# Binding a WLM domain: strand edge, nonpolar pockets and a charged rim

The site on this WLM domain-containing protein from Heyndrickxia posed a mixed chemical problem. An exposed strand edge offered backbone hydrogen bonds, nonpolar pockets lay beside it, and basic side chains lined the rim. Any polar group that a binder buried there would need a partner to replace the water it lost.

Target sequence: MDKGDRGILQIREMATELLKNAGCTAHLKIKKQFPGGRLVGGKYHPHTDTITLYIETIRRQCELLFGSCEWFLPYATIVLAHEIGHAMDENLPLLSAAFEESGHLPEKQALALTIEQNAWDFAGQLIPVHLEPLFQKIMDESLSAYRQPVMAGAY

Starting minibinder, 65 residues: MTLEEAKELVEQNNRERPFAFSFYDGGSGFYDPYDIAAYALALADGDDDLEDDERRAAEAFLAAQ

The two are predicted to dock like this:
Amino acid sequence: MDKGDRGILQIREMATELLKNAGCTAHLKIKKQFPGGRLVGGKYHPHTDTITLYIETIRRQCELLFGSCEWFLPYATIVLAHEIGHAMDENLPLLSAAFEESGHLPEKQALALTIEQNAWDFAGQLIPVHLEPLFQKIMDESLSAYRQPVMAGAY
Amino acid sequence: MTLEEAKELVEQNNRERPFAFSFYDGGSGFYDPYDIAAYALALADGDDDLEDDERRAAEAFLAAQ
């Protein structure tokens, strides 16, 4: 079994346990890279109740943030916890509808930040105490994008 | 938006938001424009790993040019 297969097995074992602990029934897909070269490590698709993890993109993000893949499995755990946060957010349909209906960019940005903050708040309840420093760093890096003005058309 | 502009948009987004997480519901009308641009680039490159809704979004984007 090569290193890639072992990494995928570790991801599946981690994911099974984390989903169970969260009481989350979302379906899990594991893919290599997010389409088109975008740096997105995970995705929650509400219509199909499916979480997708992009393991090579996650590895790339881990390398960018920490300088190595040493933290690959902890990083992937935190990505999944975040997507579970979306899957478990009972307000997501209402917030998404408000986001879609808004014609005002600052309002859209505030709604996007709320959606992401809700997911991170839930994820924080799932994370083992020893991962708290990594969790805080990853969350802060992710949220920083939503706290800055964005160009028209970003949404 | 052209494919060249989509590529520039994705590259700009990667520089500004390198640690993004995404949600997308093609059935409800909620869109992330960076995701749609990325799907369009993947479709143009012949990527066969797109989900059906991702492919539809990419096709709609390209048809609107």
């Amino acid at each position: 079994m090569d290193k890639g297969d072992r990494g995928i097995l570790q991801i599946r074992e981690m994911a099974t346990e984390l989903l169970k602990n969260a009481g989350c029934t979302a379906h899990l897909k594991i893919k290599k890279q997010f389409p088109g070269g975008r740096l997105v490590g995970g995705k929650y698709h509400p219509h199909t109740d499916t979480i997708t993890l992009y393991i090579e993109t996650i590895r790339r993000q881990c390398e960018l943030l920490f300088g190595s893949c040493e933290w690959f499995l902890p990083y992937a755990t935190i990505v999944l916890a975040h997507e579970i946060g979306h899957a478990m957010d009972e307000n997501l349909p209402l917030l998404s509808a408000a986001f879609e209906e808004s014609g005002h960019l600052p309002e859209k940005q505030a709604l996007a930040l709320t959606i992401e903050q809700n997911a991170w708040d839930f994820a924080g309840q799932l994370i083992p105490v020893h991962l708290e420093p990594l969790f805080q760093k990853i969350m802060d890096e992710s949220l920083s994008a939503y706290r800055q003005p964005v160009m028209a058309g970003a949404y | 938006m052209t494919l060249e502009e989509a590529k520039e948009l994705v590259e700009q987004n990667n520089r500004e938001r390198p640690f993004a997480f995404s949600f997308y519901d093609g059935g409800s009308g909620f869109y992330d424009p960076y995701d749609i641009a990325a799907y369009a680039l993947a479709l143009a490159d012949g990527d066969d790993d797109l989900e059906d809704d991702e492919r539809r979004a990419a096709e709609a984007f390209l048809a609107a040019q």

All structures and binding effects described here were predicted by computation, and none was measured. Each variant was compared with its parent, the best design up to that point.

## The central loop and its flanks

After Arg17 to Gly, Phe23 to Asn, Tyr24 to Ile and Asp25 to Pro, the binder was predicted to bind about as before. All four loop positions lost steady contact, including Phe23's packing against target His86, Leu92 and Ile115, and backbone pairing with the target was lost too. Binder Phe21 gained contacts that may have compensated, but the level outcome was not well explained. The parent stayed.

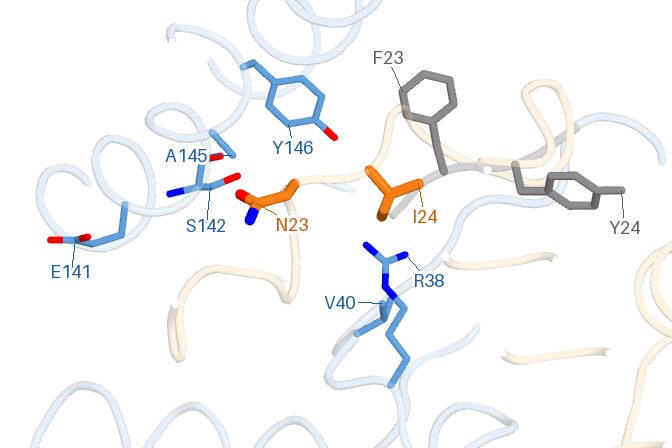
Phe23 to Asn and Tyr24 to Ile, with the old binder laid onto the new pose, showing old side chains in gray, new ones in orange and target Arg38, Val40, Ser142 and Tyr146 in blue. Only one of the repeated predictions is pictured each time, with dashes for its possible hydrogen bonds; a bond that most other predictions lack is treated as absent in the text.

With Ala20 to Val and Phe30 to Tyr, the predicted association improved. Val20 kept the backbone hydrogen bonds to target Leu39 and Gly41, while its branched side chain reached target Arg38 and Val40. Tyr30 stayed against target Phe99 and added Ile115. Extra packing at either position could have helped, and both changes were carried forward.

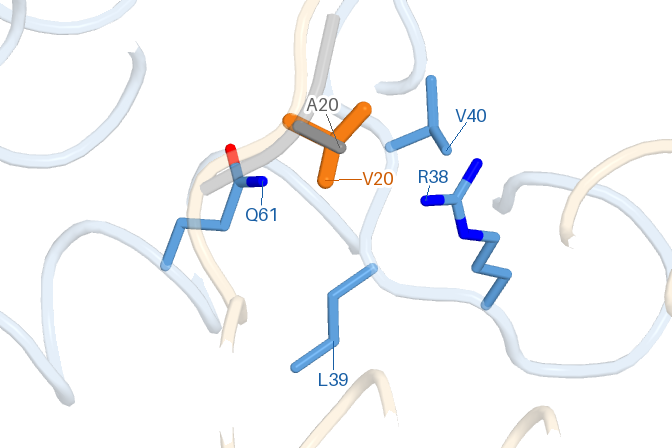
Ala20 to Val beside target Arg38, Leu39, Val40 and Gln61.

For the variant with Phe23 to Asp, Ala38 to Leu, Asp49 to Leu and Glu51 to Leu, predicted affinity fell sharply. No reliable bound arrangement emerged, so only the old contacts offered clues. A carboxylate replaced a ring that had lain against target Leu92 and Ile115, and the acidic partners of target Lys29 and Lys31 disappeared. Either could have been costly, as could added bulk beside target Gly36. The parent was kept.

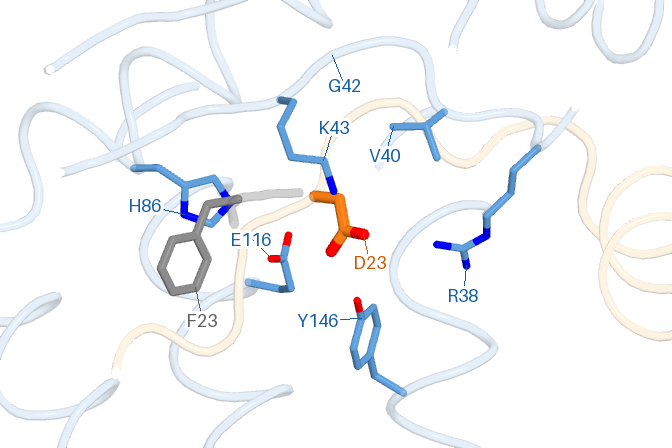
Phe23 to Asp, with the variant laid onto the parent's pose, near target Lys43, His86, Glu116 and Tyr146.

Asn14 to Tyr, in the binder's first helix, brought a large loss in predicted affinity and was dropped. The asparagine amide had hydrogen-bonded to the backbone of target Gly37 and Leu39. Tyrosine merely rested against target Leu39 and Leu64, and binder Val20 lost its own backbone bond to Leu39. The small amide probably secured this target loop in a way the ring could not.

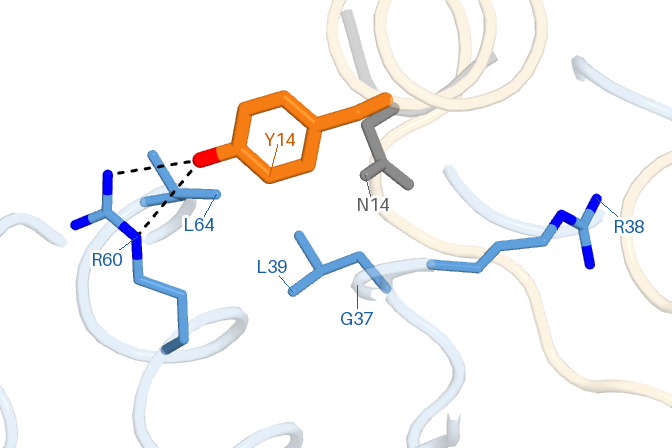
Asn14 to Tyr beside target Gly37, Arg38, Leu39 and Leu64.

## The strand edge and neighboring pockets

After Pro18 to Phe, Ser22 to Asp, Ser28 to Arg and Tyr30 to Phe, the binder was expected to bind more loosely. Asp22 and Arg28 formed salt bridges with target Arg38 and Glu100, respectively. However, position 22 no longer paired with the backbone of target Gly42 and Tyr44, and position 18 lost its hydrogen bond to target Gln61. The new ion pairs apparently did not repay these losses, and the parent stood.

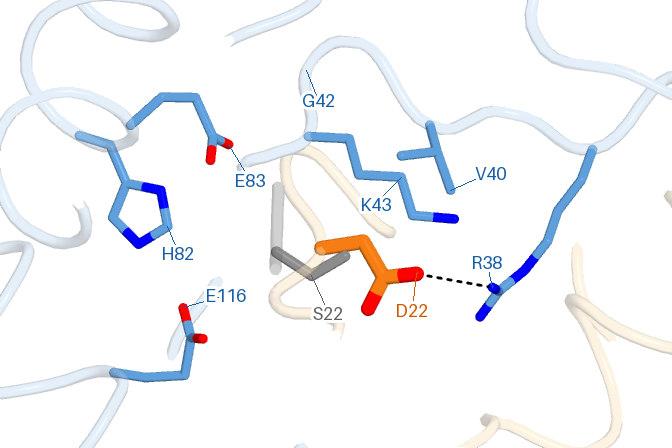
Ser22 to Asp near target Arg38, Val40, Gly42 and Lys43.

With Phe21 to His and Glu51 to Trp, the modelled association deteriorated. Phe21 had filled a target pocket that included Tyr75, Val79, His82, Trp120 and Ile138, whereas the smaller, more polar histidine reached only Val79 and Trp120. Trp51 exchanged salt bridges to target Lys29 and Lys31 for surface packing. Either change could have been responsible, and neither was kept.

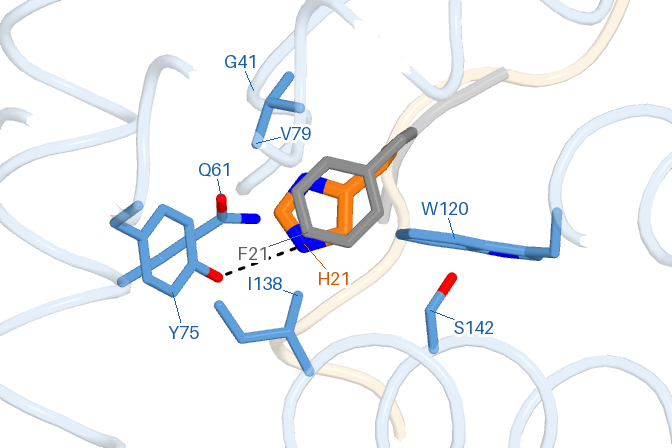
Phe21 to His among target Tyr75, Val79, Trp120 and Ile138.

For the variant with Arg17 to Asn, Val20 to Ala, Phe23 to Tyr and Tyr24 to Gly, computed affinity fell steeply. In the parent, these residues had touched target Ala145, Val40, Leu92 and Lys43, respectively, among others. The variant could not be placed on the target with confidence, so the cause remained unresolved. It was set aside.

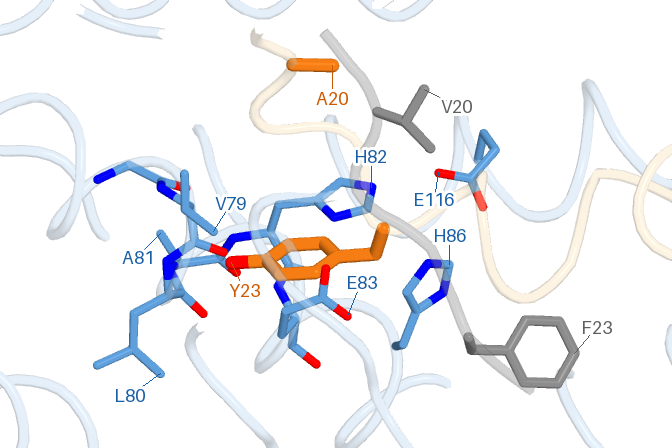
Phe23 to Tyr and Val20 to Ala, with the variant laid onto the parent's pose, near target Val79, His82, Glu83 and His86.

Tyr24 to Gly alone gave a gain in predicted affinity and became the parent. The ring's packing against target Lys43 and His45 vanished, but the backbone bond to target Tyr44 survived, and binder Asp25 gained a hydrogen bond to the backbone of target His47. Glycine's flexibility may have let the loop settle better. The previous variant's loss therefore could not be blamed on this change by itself.

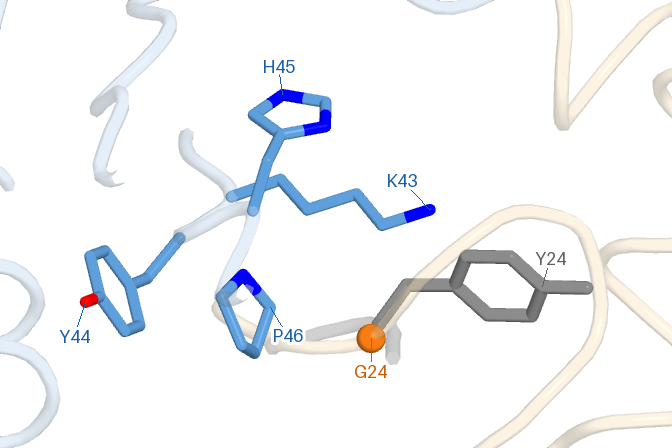
Tyr24 to Gly beside target Lys43, Tyr44, His45 and Pro46.

After Gly24 to Leu and Tyr30 to Met, the binder was predicted to bind much more loosely. It shifted on the target, with Leu24 only grazing target Leu39 and Leu64 instead of pairing with Tyr44. Met30 lacked the old ring's contact with target Phe99. Lost flexibility, lost aromatic packing or both may have unseated the loop, and the parent remained.

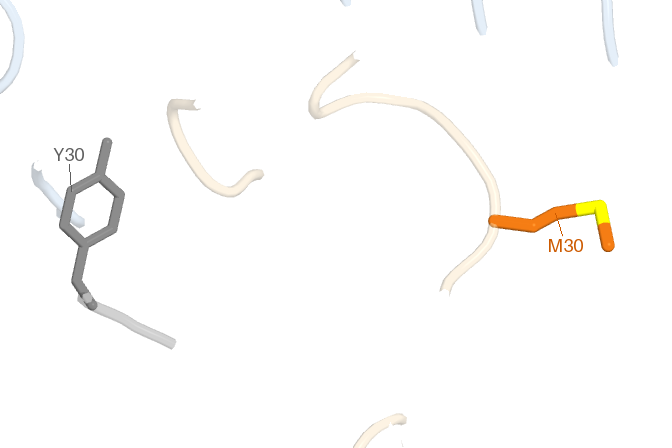
Tyr30 to Met, with the old binder laid onto the new pose and no target residue close enough to draw.

## The basic rim and the aromatic contacts

With Ser22 to Glu, Phe23 to Tyr, Tyr34 to Asp and Leu41 to Val, the computed association improved. Glu22 formed salt bridges with target Arg38 and Lys43 while keeping the backbone pairing that the Asp22 variant had lost, perhaps thanks to its longer reach. Binder Asp34 also paired with target Arg38. Tyr23 retained the old ring's contacts and added target Ser96, and binder Val41 settled against target Gly36. All four were carried forward, their separate contributions unknown.

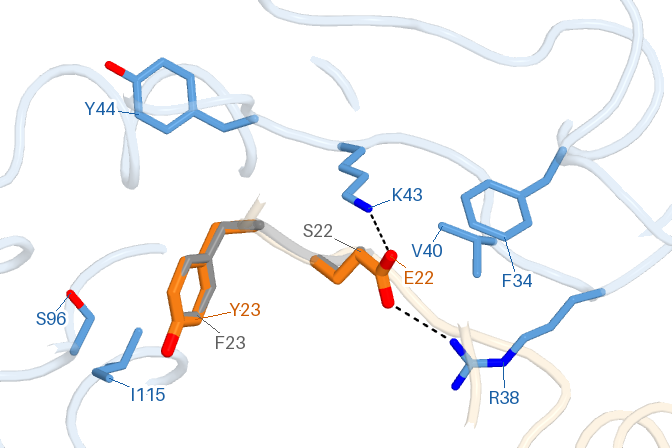
Ser22 to Glu and Phe23 to Tyr among target Arg38, Lys43, Tyr44, Ser96 and Ile115.

For the Tyr30 to Trp variant, predicted affinity stayed about level. Both rings lay against target Phe99 and Glu100, suggesting that the larger indole found nothing more to cover. Tyr30 was retained.

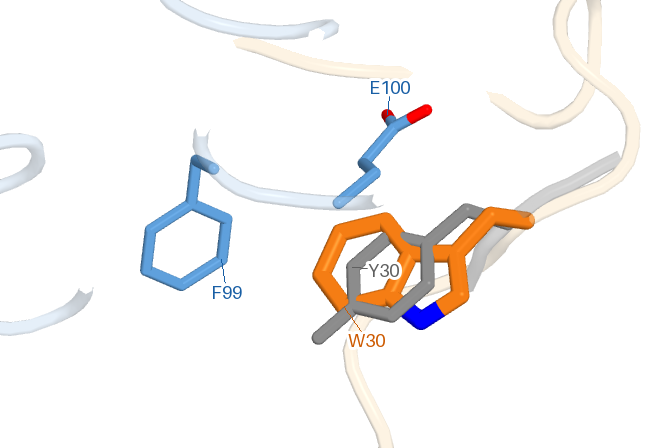
Tyr30 to Trp against target Phe99 and Glu100.

Phe21 to Thr produced a loss in predicted affinity and was discarded. Threonine touched target Val79 and hydrogen-bonded to target His82, but could not reach the pocket's Tyr75, Trp120 or Ile138. Binder Glu22 also lost its salt bridge to target Lys43. This isolated change suggested that a new hydrogen bond was a poor substitute for filling the pocket.

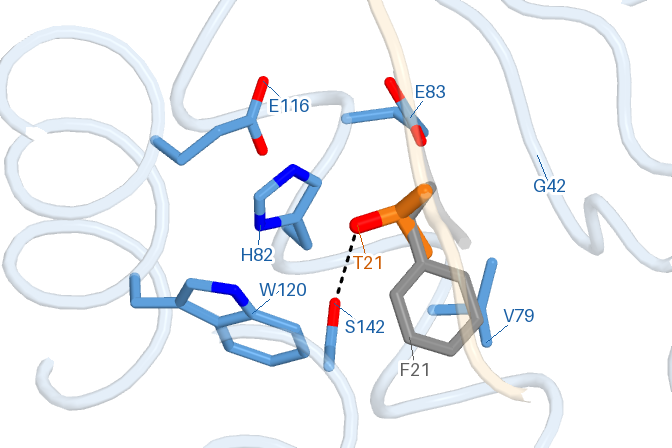
Phe21 to Thr near target Val79, His82, Trp120 and Ser142.

After Leu9 to Tyr, Glu22 to Met, Gly24 to Tyr and Asp35 to Trp, the binder was expected to bind more loosely. Position 9 made no steady contact in either form. Met22 preserved the backbone pairing, but positions 22 and 35 both lost salt bridges to target Arg38 and Lys43. Tyr24 also reversed the earlier favorable change, so charge was only one plausible cause. The parent stayed.

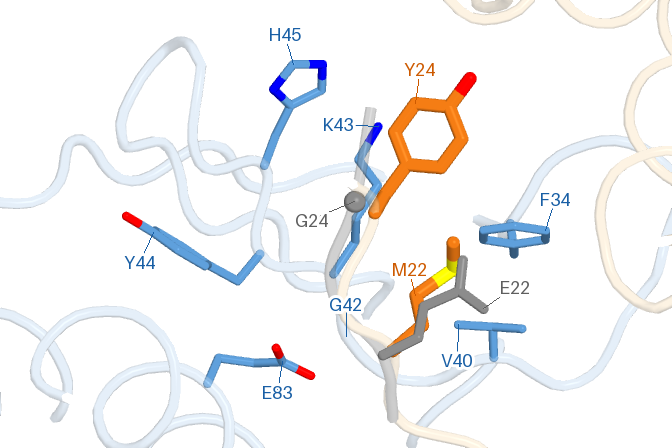
Glu22 to Met and Gly24 to Tyr beside target Phe34, Val40, Lys43 and His45.

With Arg17 to His, Val20 to Ile, Glu22 to Lys and Glu51 to Asp, the predicted association seemed to hold. Lys22 gave up its salt bridges and put positive charge near target Arg38, while His17 removed a similar repulsion, possibly offsetting it. Ile20 lost the backbone bond to target Leu39, and Asp51 still paired with target Lys29 and Lys31. Position 22 kept its backbone bonds, which may have mattered more than its charge. The parent was unchanged.

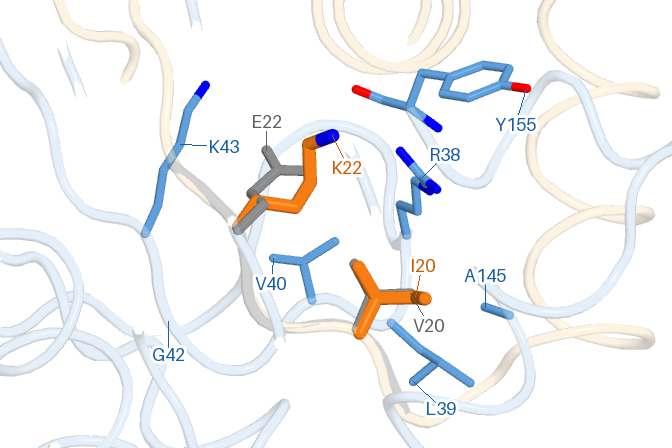
Glu22 to Lys and Val20 to Ile near target Arg38, Leu39, Val40 and Lys43.

## The loop entrance and the second helix

For the variant with Pro18 to Phe, Phe19 to Arg, Glu22 to Trp and Tyr39 to Ile, modelled affinity fell sharply. The binder shifted, and Phe18 took Phe19's place against target Leu64 and Leu65. Arg19 sat near the like-charged target Arg38, Trp22 left the strand for target His86 and Ile115, and Ile39 could not hydrogen-bond to target Lys43. The loop had probably slipped out of register, and nothing was carried forward.

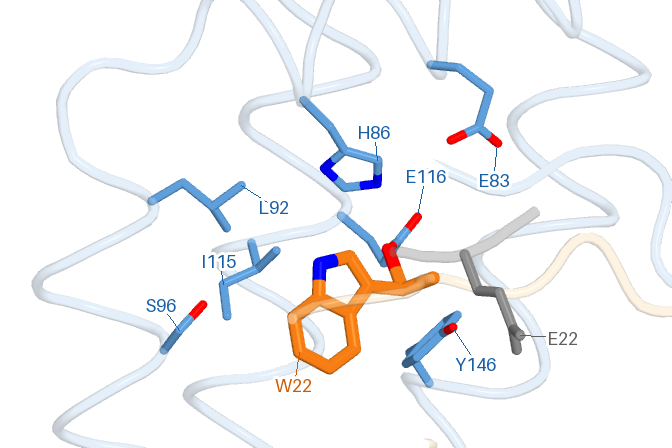
Glu22 to Trp among target His86, Leu92, Ile115 and Glu116.

Ala38 to Val with Asp49 to His brought a large loss in predicted affinity, and the parent was kept. Binder Val38 added contact with target Gly36, while His49 kept only the backbone bond to target Lys31. Farther away, binder Glu22 lost its salt bridges. Extra bulk may have disturbed the helix's seating, but the contacts did not fully explain so large a loss.

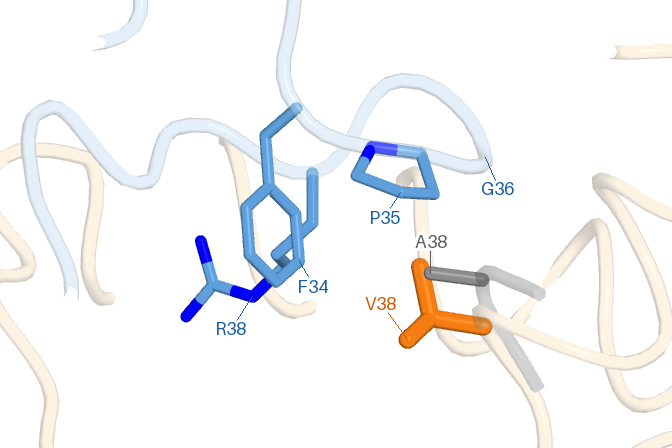
Ala38 to Val beside target Phe34, Pro35, Gly36 and Arg38.

## The whole interface

The best design combined Ala20 to Val, Ser22 to Glu, Phe23 to Tyr, Tyr24 to Gly, Phe30 to Tyr, Tyr34 to Asp and Leu41 to Val. Its predicted binding was far better than the starting design's, and its interface was modelled with confidence.

Final sequence: MTLEEAKELVEQNNRERPFVFEYGDGGSGYYDPDDIAAYAVALADGDDDLEDDERRAAEAFLAAQ

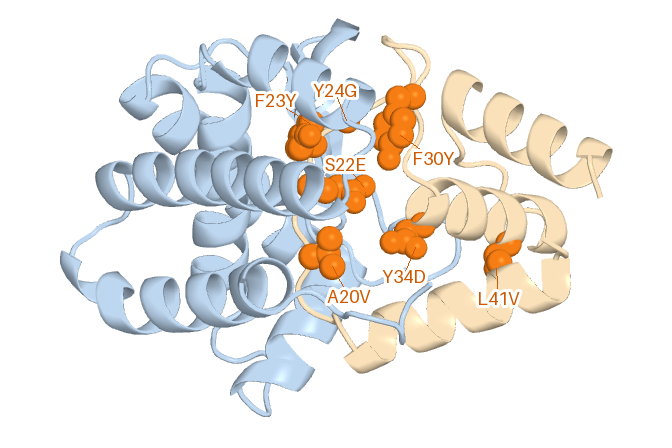
The whole final complex, with the target pale blue, the binder pale orange and side chains that differ from the start as orange spheres.

The predictions favored a binder loop paired with the target backbone through positions 20, 22 and 24, with glycine at 24. They favored asparagine at binder position 14 and a pocket-filling phenylalanine at 21, accompanied by valine at 20 and aromatic rings at 19, 23 and 30. In the best design, acids at binder positions 22, 34, 35 and 51 met the basic rim, although lysine at 22 was tolerated in one combination.

The predictions disfavored a bulky ring at binder position 14 and smaller polar residues at 21. Less certainly, since these changes came with others, they disfavored enlarging binder Ala38, replacing Asp35 or Asp49, and adding bulk that displaced the loop from the strand edge.